# Interface edits in a minibinder designed against NuoE

The target was NADH-quinone oxidoreductase subunit NuoE from Bacillota.

Target sequence: MGAECNCNCQADSSKKIDELLSQYRGNPNGLIVVLAAIQQDNGYLPKDLMIRVAEELNVPLTDVYGVATFYTAFTLRPRGRNSINLCLGTACYVKGAPEVHDAIEKELKIKAGDTTEDRRFTFDVVRCLGACGIAPVMTVNGEVHPRMTAEKVSEVLSKYE

Starting binder sequence: SPEVPARMYRAIMDLYRAAKRGEELDEARIERIARKYAGSDELYERMRREFREGVRRYRELNQ

Backbone model:
Amino acid sequence: MGAECNCNCQADSSKKIDELLSQYRGNPNGLIVVLAAIQQDNGYLPKDLMIRVAEELNVPLTDVYGVATFYTAFTLRPRGRNSINLCLGTACYVKGAPEVHDAIEKELKIKAGDTTEDRRFTFDVVRCLGACGIAPVMTVNGEVHPRMTAEKVSEVLSKYE
Amino acid sequence: SPEVPARMYRAIMDLYRAAKRGEELDEARIERIARKYAGSDELYERMRREFREGVRRYRELNQ
């Protein structure tokens, strides 16, 4: 028995956002409400929608970015379907994590902190994953990949759609 | 509650404008802004938690 979770969220989201923009037109106090709806529907704050919010609420775009930067509920970049976390803590660093880091950036054609153009991966570096005995450590969606090497990157990442 | 988002907005803007002026975004400033805008102990503590993380994030995005 399947759950009924196959709505056309994009079309419904645009209509809801349009209604909120109309409700709060010219009222900066609606900024967080409107941005929260956009975040919920998109998983991040697209630039074009932030521009539209600024115009409709009569808020400078720089102020919209200020709110988006400081309020942790908001993300300015799309998240990928798969989340890579690479440990660059001291133990991992000395055991070759920088080479793994470079291989990931080369394979995915992004920098750490970014998401691939196809939204397949988001790559983050972290200070420590608490797994020094299996350094260098990388996780993908929380799944631990111990003793990573630059040569293993392609194979490991190929397992994630 | 529409009052909480409005208070959060005003507090964030005060913090962001201080950042743009190059002012220090230390714990004392976070506490002053949260006290100024929260209007309740619950929202004050929420603002303090959120703003500590927000300052960290702002520094990362603007480095």
């Amino acid at each position: 028995m399947g759950a009924e979770c196959n709505c056309n969220c994009q079309a419904d989201s645009s209509k809801k956002i349009d209604e909120l923009l109309s409700q709060y037109r010219g009222n900066p106090n609606g900024l967080i409400v409107v941005l929260a709806a956009i975040q919920q529907d998109n998983g991040y704050l697209p630039k074009d929608l932030m521009i539209r919010v600024a115009e409709e609420l009569n808020v400078p775009l720089t102020d919209v970015y200020g709110v988006a930067t400081f309020y942790t509920a908001f993300t300015l970049r799309p998240r990928g379907r798969n989340s890579i976390n690479l440990c660059l803590g001291t133990a991992c660093y000395v055991k070759g994590a920088p080479e793994v880091h470079d291989a990931i950036e080369k394979e995915l054609k992004i920098k750490a902190g970014d998401t691939t153009e196809d939204r397949r991966f988001t790559f983050d570096v972290v200070r420590c994953l608490g797994a020094c005995g299996i350094a260098p450590v990388m996780t993908v969606n929380g799944e631990v990949h111990p003793r990573m090497t630059a040569e293993k990157v392609s194979e490991v990442l190929s397992k994630y759609e | 509650s529409p009052e909480v988002p409005a208070r959060m907005y005003r507090a964030i803007m005060d913090l962001y404008r201080a950042a743009k002026r190059g002012e220090e975004l230390d714990e004392a400033r976070i506490e002053r802004i949260a006290r100024k805008y929260a209007g309740s102990d619950e929202l004050y503590e929420r603002m303090r938690r959120e703003f500590r993380e927000g300052v960290r994030r702002y520094r990362e995005l603007n480095q």

All structures and binding effects described here were computed rather than measured, and should be read as predictions.

## The ends of the binding face

The edit L61V shortened binder Leu61, which rested against target Thr69 near the end of helix 3. The mutant's predicted binding was about preserved, and the parent sequence was kept. Val61 made no stable target contact, suggesting that the leucine's packing had contributed little.

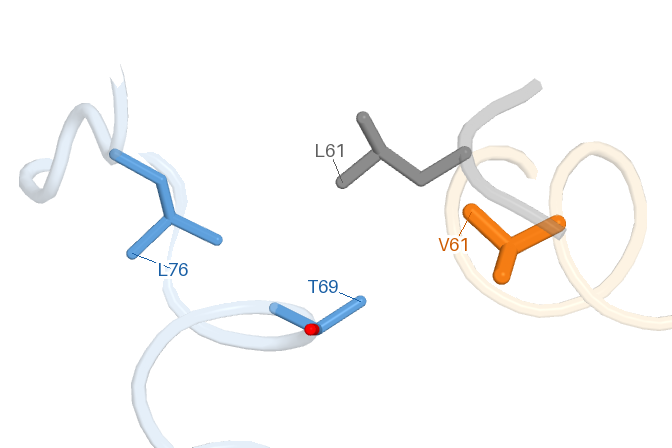
L61V beside target Thr69 and Leu76, with the old side chain in gray, the new one in orange and target residues in blue. Only one of the repeated predictions is pictured each time, with dashes for its possible hydrogen bonds; the text goes by what most predictions agree on, which may be fewer bonds.

P5M replaced binder Pro5, which lay against target Ile32 and Val33 early in helix 1. The variant behaved in the models as roughly equivalent to the parent sequence and was not adopted. Met5 covered the same residues, so this hydrophobic patch apparently gained nothing from a longer side chain.

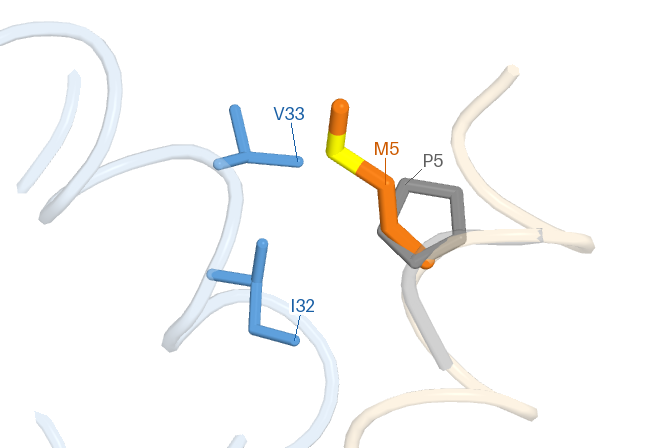
P5M with target Ile32 and Val33.

## Helix 3 and the target segment around Thr72

G54F put an aromatic ring at binder Gly54, in helix 3, which only grazed target Thr69, Phe70 and Thr72. There was reason to expect that G54F made binding much weaker, and it was discarded. The mutant could not be placed reliably on the target. Glycine probably let the helix approach too closely to leave room for a ring.

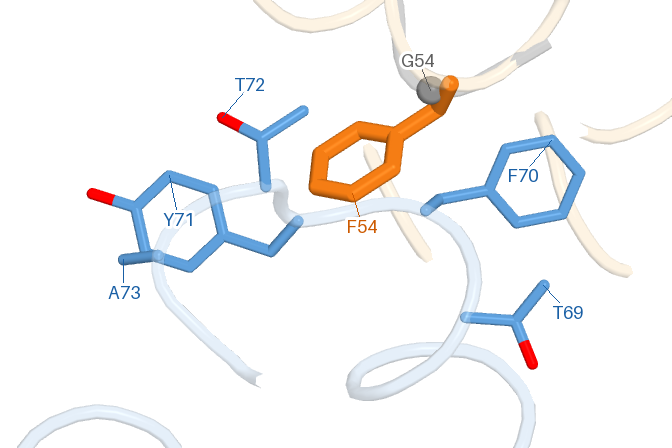
G54F laid onto the parent's pose, with target Thr69 through Ala73.

R57L replaced binder Arg57, which reached from helix 3 to hydrogen-bond with the backbone of target Ala68, Tyr71 and Phe74. For this variant, the predicted strength of binding shrank sharply, and Arg57 stayed. No dependable complex emerged. The end of a helix exposes backbone carbonyls, and arginine likely suited this one by donating hydrogen bonds that a leucine side chain cannot.

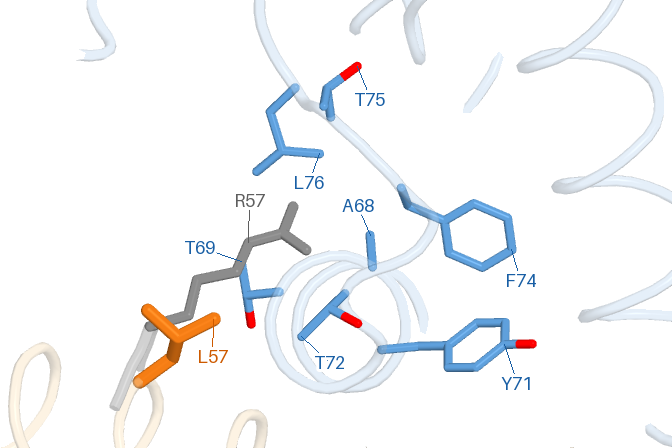
R57L with target residues including Ala68, Tyr71 and Phe74.

## Helix 1 and the target helix from Thr62 to Phe70

M13E/Y16E/R17Y altered binder helix 1, where Met13 touched target Asp63 and Arg17 had no lasting target contact. Binder Tyr16 hydrogen-bonded to the backbone of target Thr62 and lay over Gly66 and Phe70. In the presence of these edits, modelled binding appeared greatly diminished, and none was kept. The binding mode was uncertain. Glutamates near target Asp63 may have been repelled while also removing nonpolar surface, but the edits' effects could not be separated.

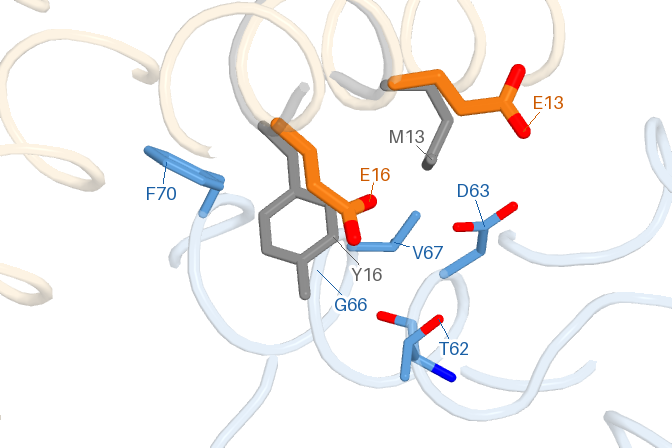
Y16E and M13E laid onto the parent's pose, with target Thr62, Asp63, Gly66, Val67 and Phe70.

I12F/A19S/R57Y spanned helices 1 and 3. Binder Ile12 sat among target Val67, Phe70 and Tyr71, binder Ala19 touched the same Phe70, and binder Arg57 bonded to the target backbone. The mutant's predicted binding was severely diminished, leaving the parent sequence in place. No reliable arrangement was found. Losing Arg57 may have sufficed, given R57L, although crowding by Phe12 or the polarity of Ser19 could have contributed.

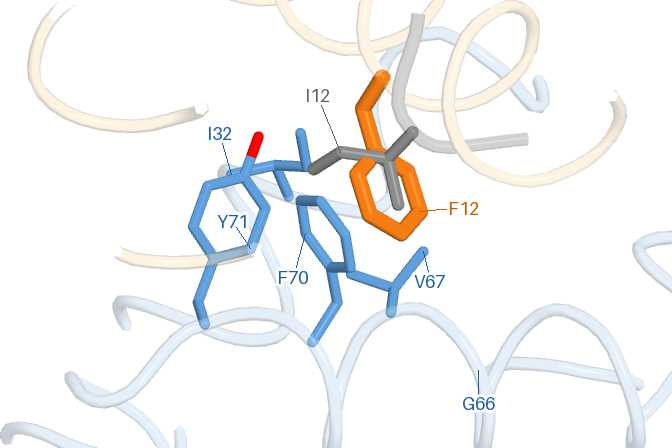
I12F with target residues including Val67, Phe70 and Tyr71.

Y16L exchanged only binder Tyr16, the partner of target Thr62, Gly66 and Phe70, for a smaller aliphatic residue. The variant behaved as a greatly improved binder in the predictions and became the parent sequence. Leu16 packed against target Gly66 and gave up the hydrogen bond. Binder Lys20 gained a salt bridge to target Asp63, and binder Phe51 met target Phe70 as binder Leu25 and Tyr58 left it. Leucine plausibly fitted the flat surface at Gly66 better, letting its neighbours resettle.

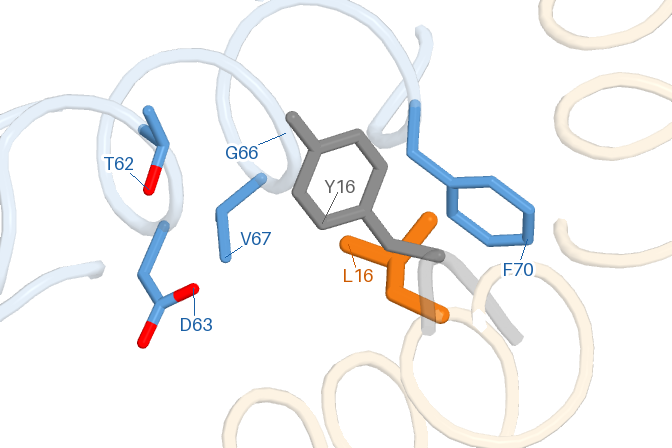
Y16L with target Thr62, Asp63, Gly66, Val67 and Phe70.

## The interface rim and helix 2

L61Q put a polar amide in place of binder Leu61, the helix 3 neighbour of target Thr69. There was reason to expect that L61Q made binding stronger, and it was carried forward. Gln61 only brushed Thr69, so the contacts did not explain the gain. Because valine had shed this contact without benefit, glutamine's compatibility with solvent may have been what mattered.

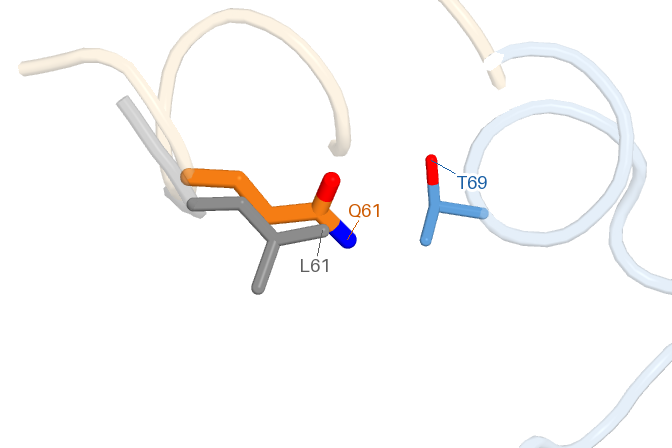
L61Q with target Thr69.

K20R/E31R/E53A changed a residue in each binder helix. Lys20 had paired with target Asp63, Glu31 had no persistent target contact, and Glu53 had leaned on target Thr72. For this variant, the computed strength of binding grew, and all three edits entered the parent sequence. Arg20 kept the salt bridge and added a hydrogen bond to the backbone of target Thr62, while Arg31 stayed off the target and Ala53 scarcely reached Thr72. Binder Leu16 gained contact with target Val67, and binder Phe51 drew back from target Phe70. Arginine's ability to engage a carboxylate and a carbonyl together was an attractive explanation, but no edit was tested alone.

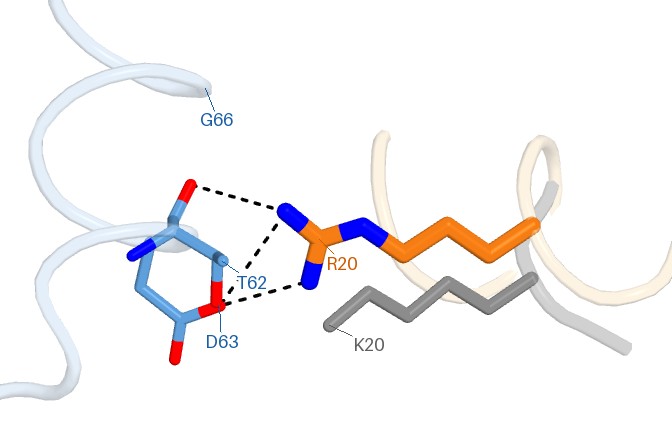
K20R with target Thr62, Asp63 and Gly66.

I33V trimmed binder Ile33, a helix 2 residue with no regular target contact. In its presence, predicted binding appeared essentially unaffected, and the edit was not retained. Val33 also lay outside the interface, which probably accounted for the tolerance. A hydrogen bond appeared between binder Glu50 and target Thr72 without evident benefit.

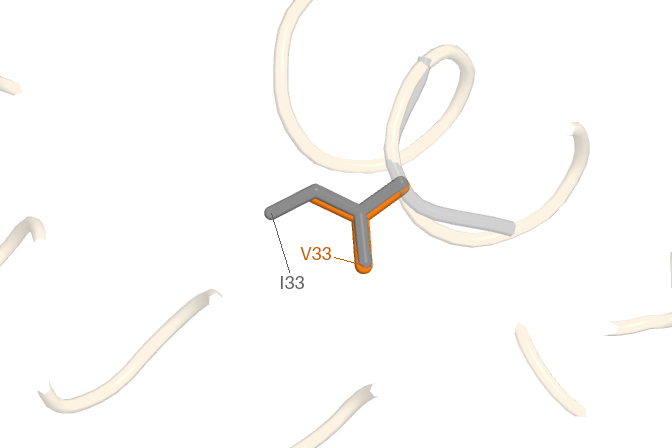
I33V, with no target residue near enough to be drawn.

## The surface around target Phe70

L16P placed proline within helix 1, where binder Leu16 now covered target Gly66, Val67 and Phe70. The mutant's predicted binding was diminished, and Leu16 was kept. Pro16 touched those residues and also target Tyr71. Binder Tyr9 gained contact with target Asn29, and binder Ile12 with target Ile32 and Tyr71, but binder Pro5 and Ala6 lost their hold on target Ile32, Val33 and Asn29. Proline, which lacks a backbone NH, probably distorted the helix and lifted its first turns away.

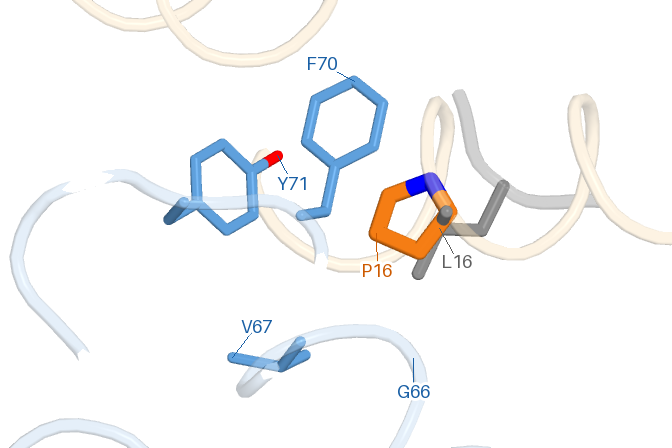
L16P with target Gly66, Val67, Phe70 and Tyr71.

L15Y/F51I/Q61M replaced binder Leu15, which packed against target Phe70 from helix 1, and binder Phe51 and Gln61, which skimmed target Phe70 and Thr69, respectively, from helix 3. The variant behaved in the models as a severely compromised binder and was dropped. Tyr15 and Ile51 both met Phe70, and Met61 met Thr69. However, binder Leu16 lost target Val67 and Phe70, and binder Met8 lost target Ile32. Together, the edits may have displaced helix 1.

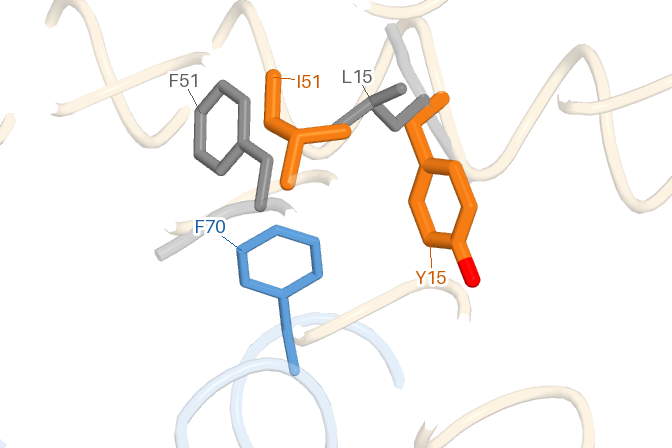
L15Y and F51I with target Phe70.

G54D introduced a carboxylate at binder Gly54, then in marginal contact with target Phe70 and Thr72. There was reason to expect that G54D made binding far weaker, so glycine remained. No trustworthy pose was obtained. The similar results for aspartate and phenylalanine pointed to a lack of space, perhaps compounded here by burial of a charge.

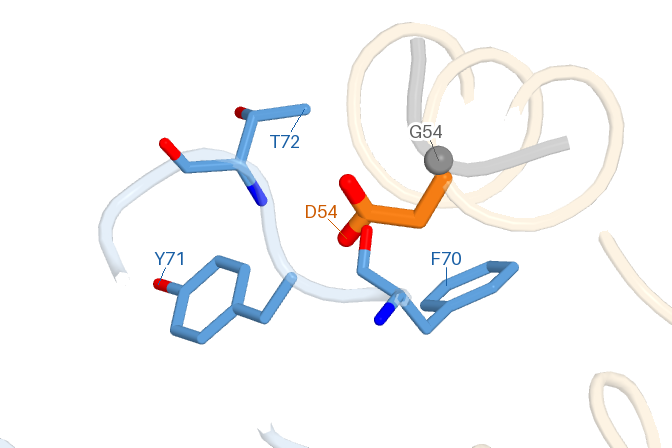
G54D laid onto the parent's pose, with target Phe70, Tyr71 and Thr72.

Y9F/L16K/V55I removed the hydroxyl of binder Tyr9, which nestled among target Pro28, Leu31, Ile32 and Val67 from helix 1. It also replaced binder Leu16, over target Gly66, Val67 and Phe70, and binder Val55, which met Phe70 from helix 3. For this variant, the predicted strength of binding shrank greatly, and the parent sequence stood. The models gave no convincing complex. A charged lysine on the nonpolar surface beneath position 16 was a likely cause, though the other edits could not be excluded.

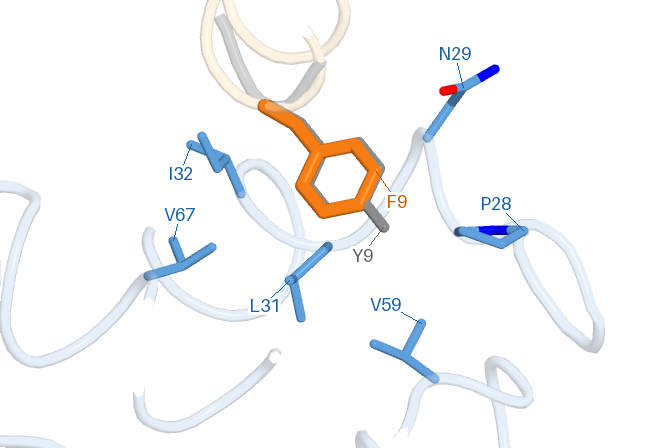
Y9F with target residues including Pro28, Leu31, Ile32 and Val67.

A6S/R57K/Q61H changed binder Ala6, which touched target Asn29 from helix 1, and binder Gln61, at the edge of target Thr69. It also replaced binder Arg57, by then bonded to the backbone of target Thr69, Tyr71 and Phe74 and packed against Thr69 and Thr72. In the presence of these edits, computed binding appeared diminished, and they were set aside. Ser6 hydrogen-bonded to Asn29, while binder Arg10 lost its own bond there. Lys57 kept the backbone bonds and added target Ala68, but no longer packed against Thr72. His61 rested on Thr69, and binder Phe51 on target Phe70. These exchanges did not clearly explain the decline.

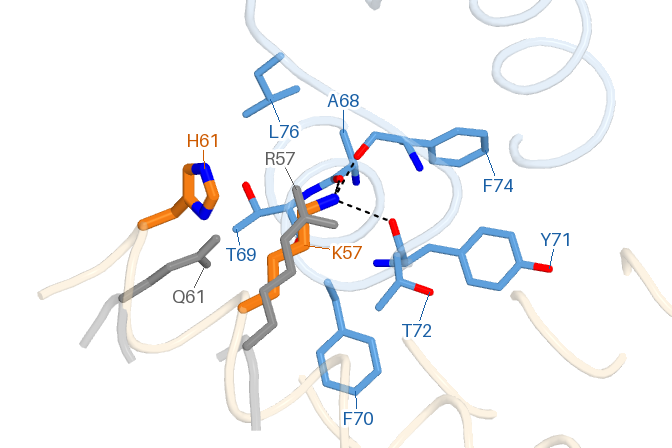
R57K and Q61H with target residues including Ala68, Thr69, Tyr71, Thr72 and Phe74.

F51R put a charge at binder Phe51, in helix 3, which had only glancing contact with target Phe70. The mutant's predicted binding was greatly diminished, and it was rejected. Arg51 likewise hardly reached Phe70, but binder Met8, Leu16 and Arg46 lost contacts with target Ile32, Val67 and Tyr71, respectively. These scattered losses suggested that Phe51 helped hold the binder's helices in position.

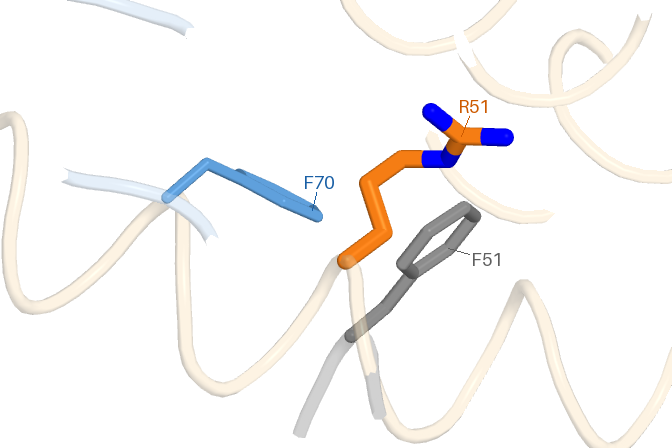
F51R with target Phe70.

## The target patch around Pro28 and Leu31

Y9M substituted a flexible chain for the ring of binder Tyr9, which contacted target Pro28, Leu31, Ile32 and Val67. The variant behaved as a heavily compromised binder in the predictions and was not kept. Met9 retained Pro28, Leu31 and Ile32 and added target Asn29, but lost Val67. The broad, rigid tyrosine probably bridged the two target segments in a way methionine could not.

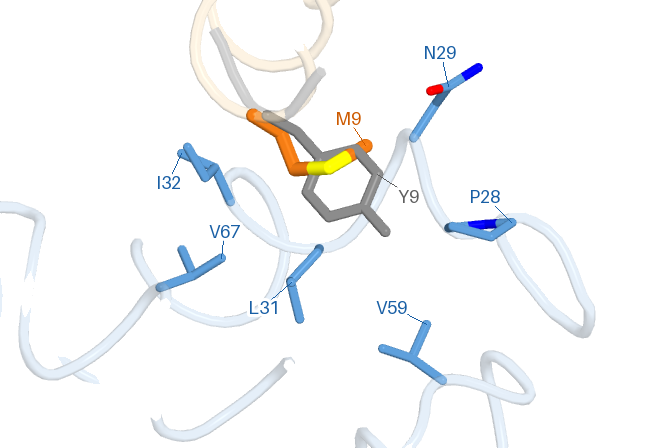
Y9M with target residues including Pro28, Asn29, Leu31, Ile32 and Val67.

P2F/Y9K/G54V replaced binder Tyr9 in that same patch, binder Pro2, which grazed target Tyr24 at the start of helix 1, and binder Gly54, close to target Phe70 and Thr72. There was reason to expect that these edits made binding much weaker, and none was adopted. The mutant had no well-defined placement. Earlier single edits suggested both loss of the ring at position 9 and bulk at position 54 as causes, while the effect of Phe2 remained unknown.

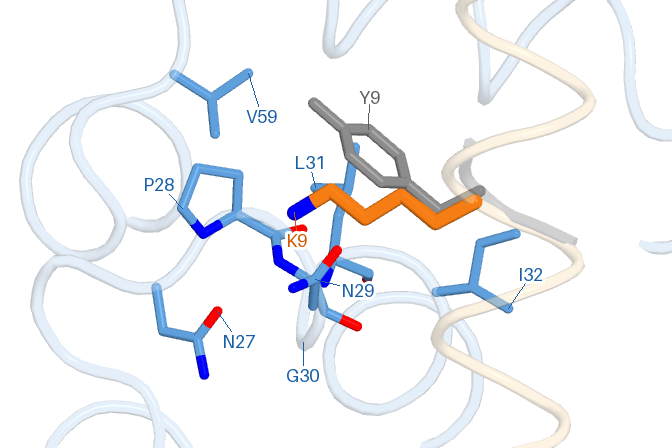
Y9K laid onto the parent's pose, with target residues including Pro28, Leu31 and Ile32.

## The interface as a whole

The best design carried Y16L/K20R/E31R/E53A/L61Q and was predicted to bind far better than the starting binder, with a confidently modelled interface.

Final binder sequence: SPEVPARMYRAIMDLLRAARRGEELDEARIRRIARKYAGSDELYERMRREFRAGVRRYREQNQ

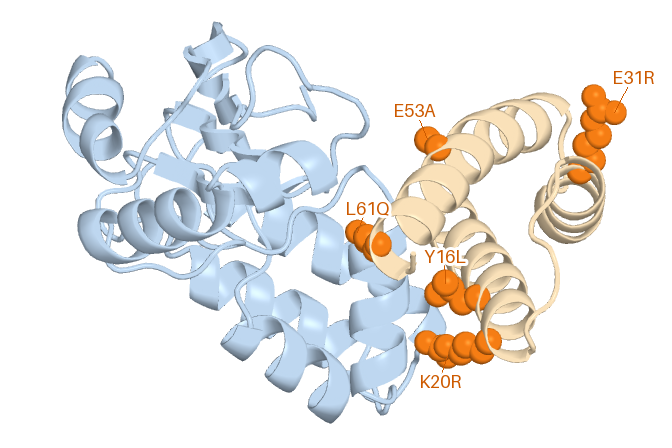
The final complex, with the target in pale blue, the binder in pale orange and side chains that differ from the start as orange spheres.

The predictions favored a largely nonpolar face on binder helix 1. Tyr9 spanned target Pro28, Leu31, Ile32 and Val67, while Ile12, Leu15 and Leu16 together covered target Gly66, Val67, Phe70 and Tyr71. Leucine in place of tyrosine at position 16 gave the clearest gain. On binder helix 3, the models favored glycine at 54, probably for close approach, and phenylalanine at 51, probably for internal support.

Around this centre, they favored binder Arg57 bonding to the target backbone from Thr69 to Phe74, and a polar glutamine at 61. Binder Arg20 engaged target Thr62 and Asp63, although its predicted benefit was seen only in combination. Binder positions 5 and 33 tolerated the nonpolar replacements tried.

The predictions argued against adding a side chain at binder position 54, removing the ring at 9, or placing leucine at 57, arginine at 51 or proline at 16. Charge at 16 was also disfavored, though tested only alongside other edits. New local contacts were no assurance of better predicted binding, particularly when helix 1 lost packing elsewhere.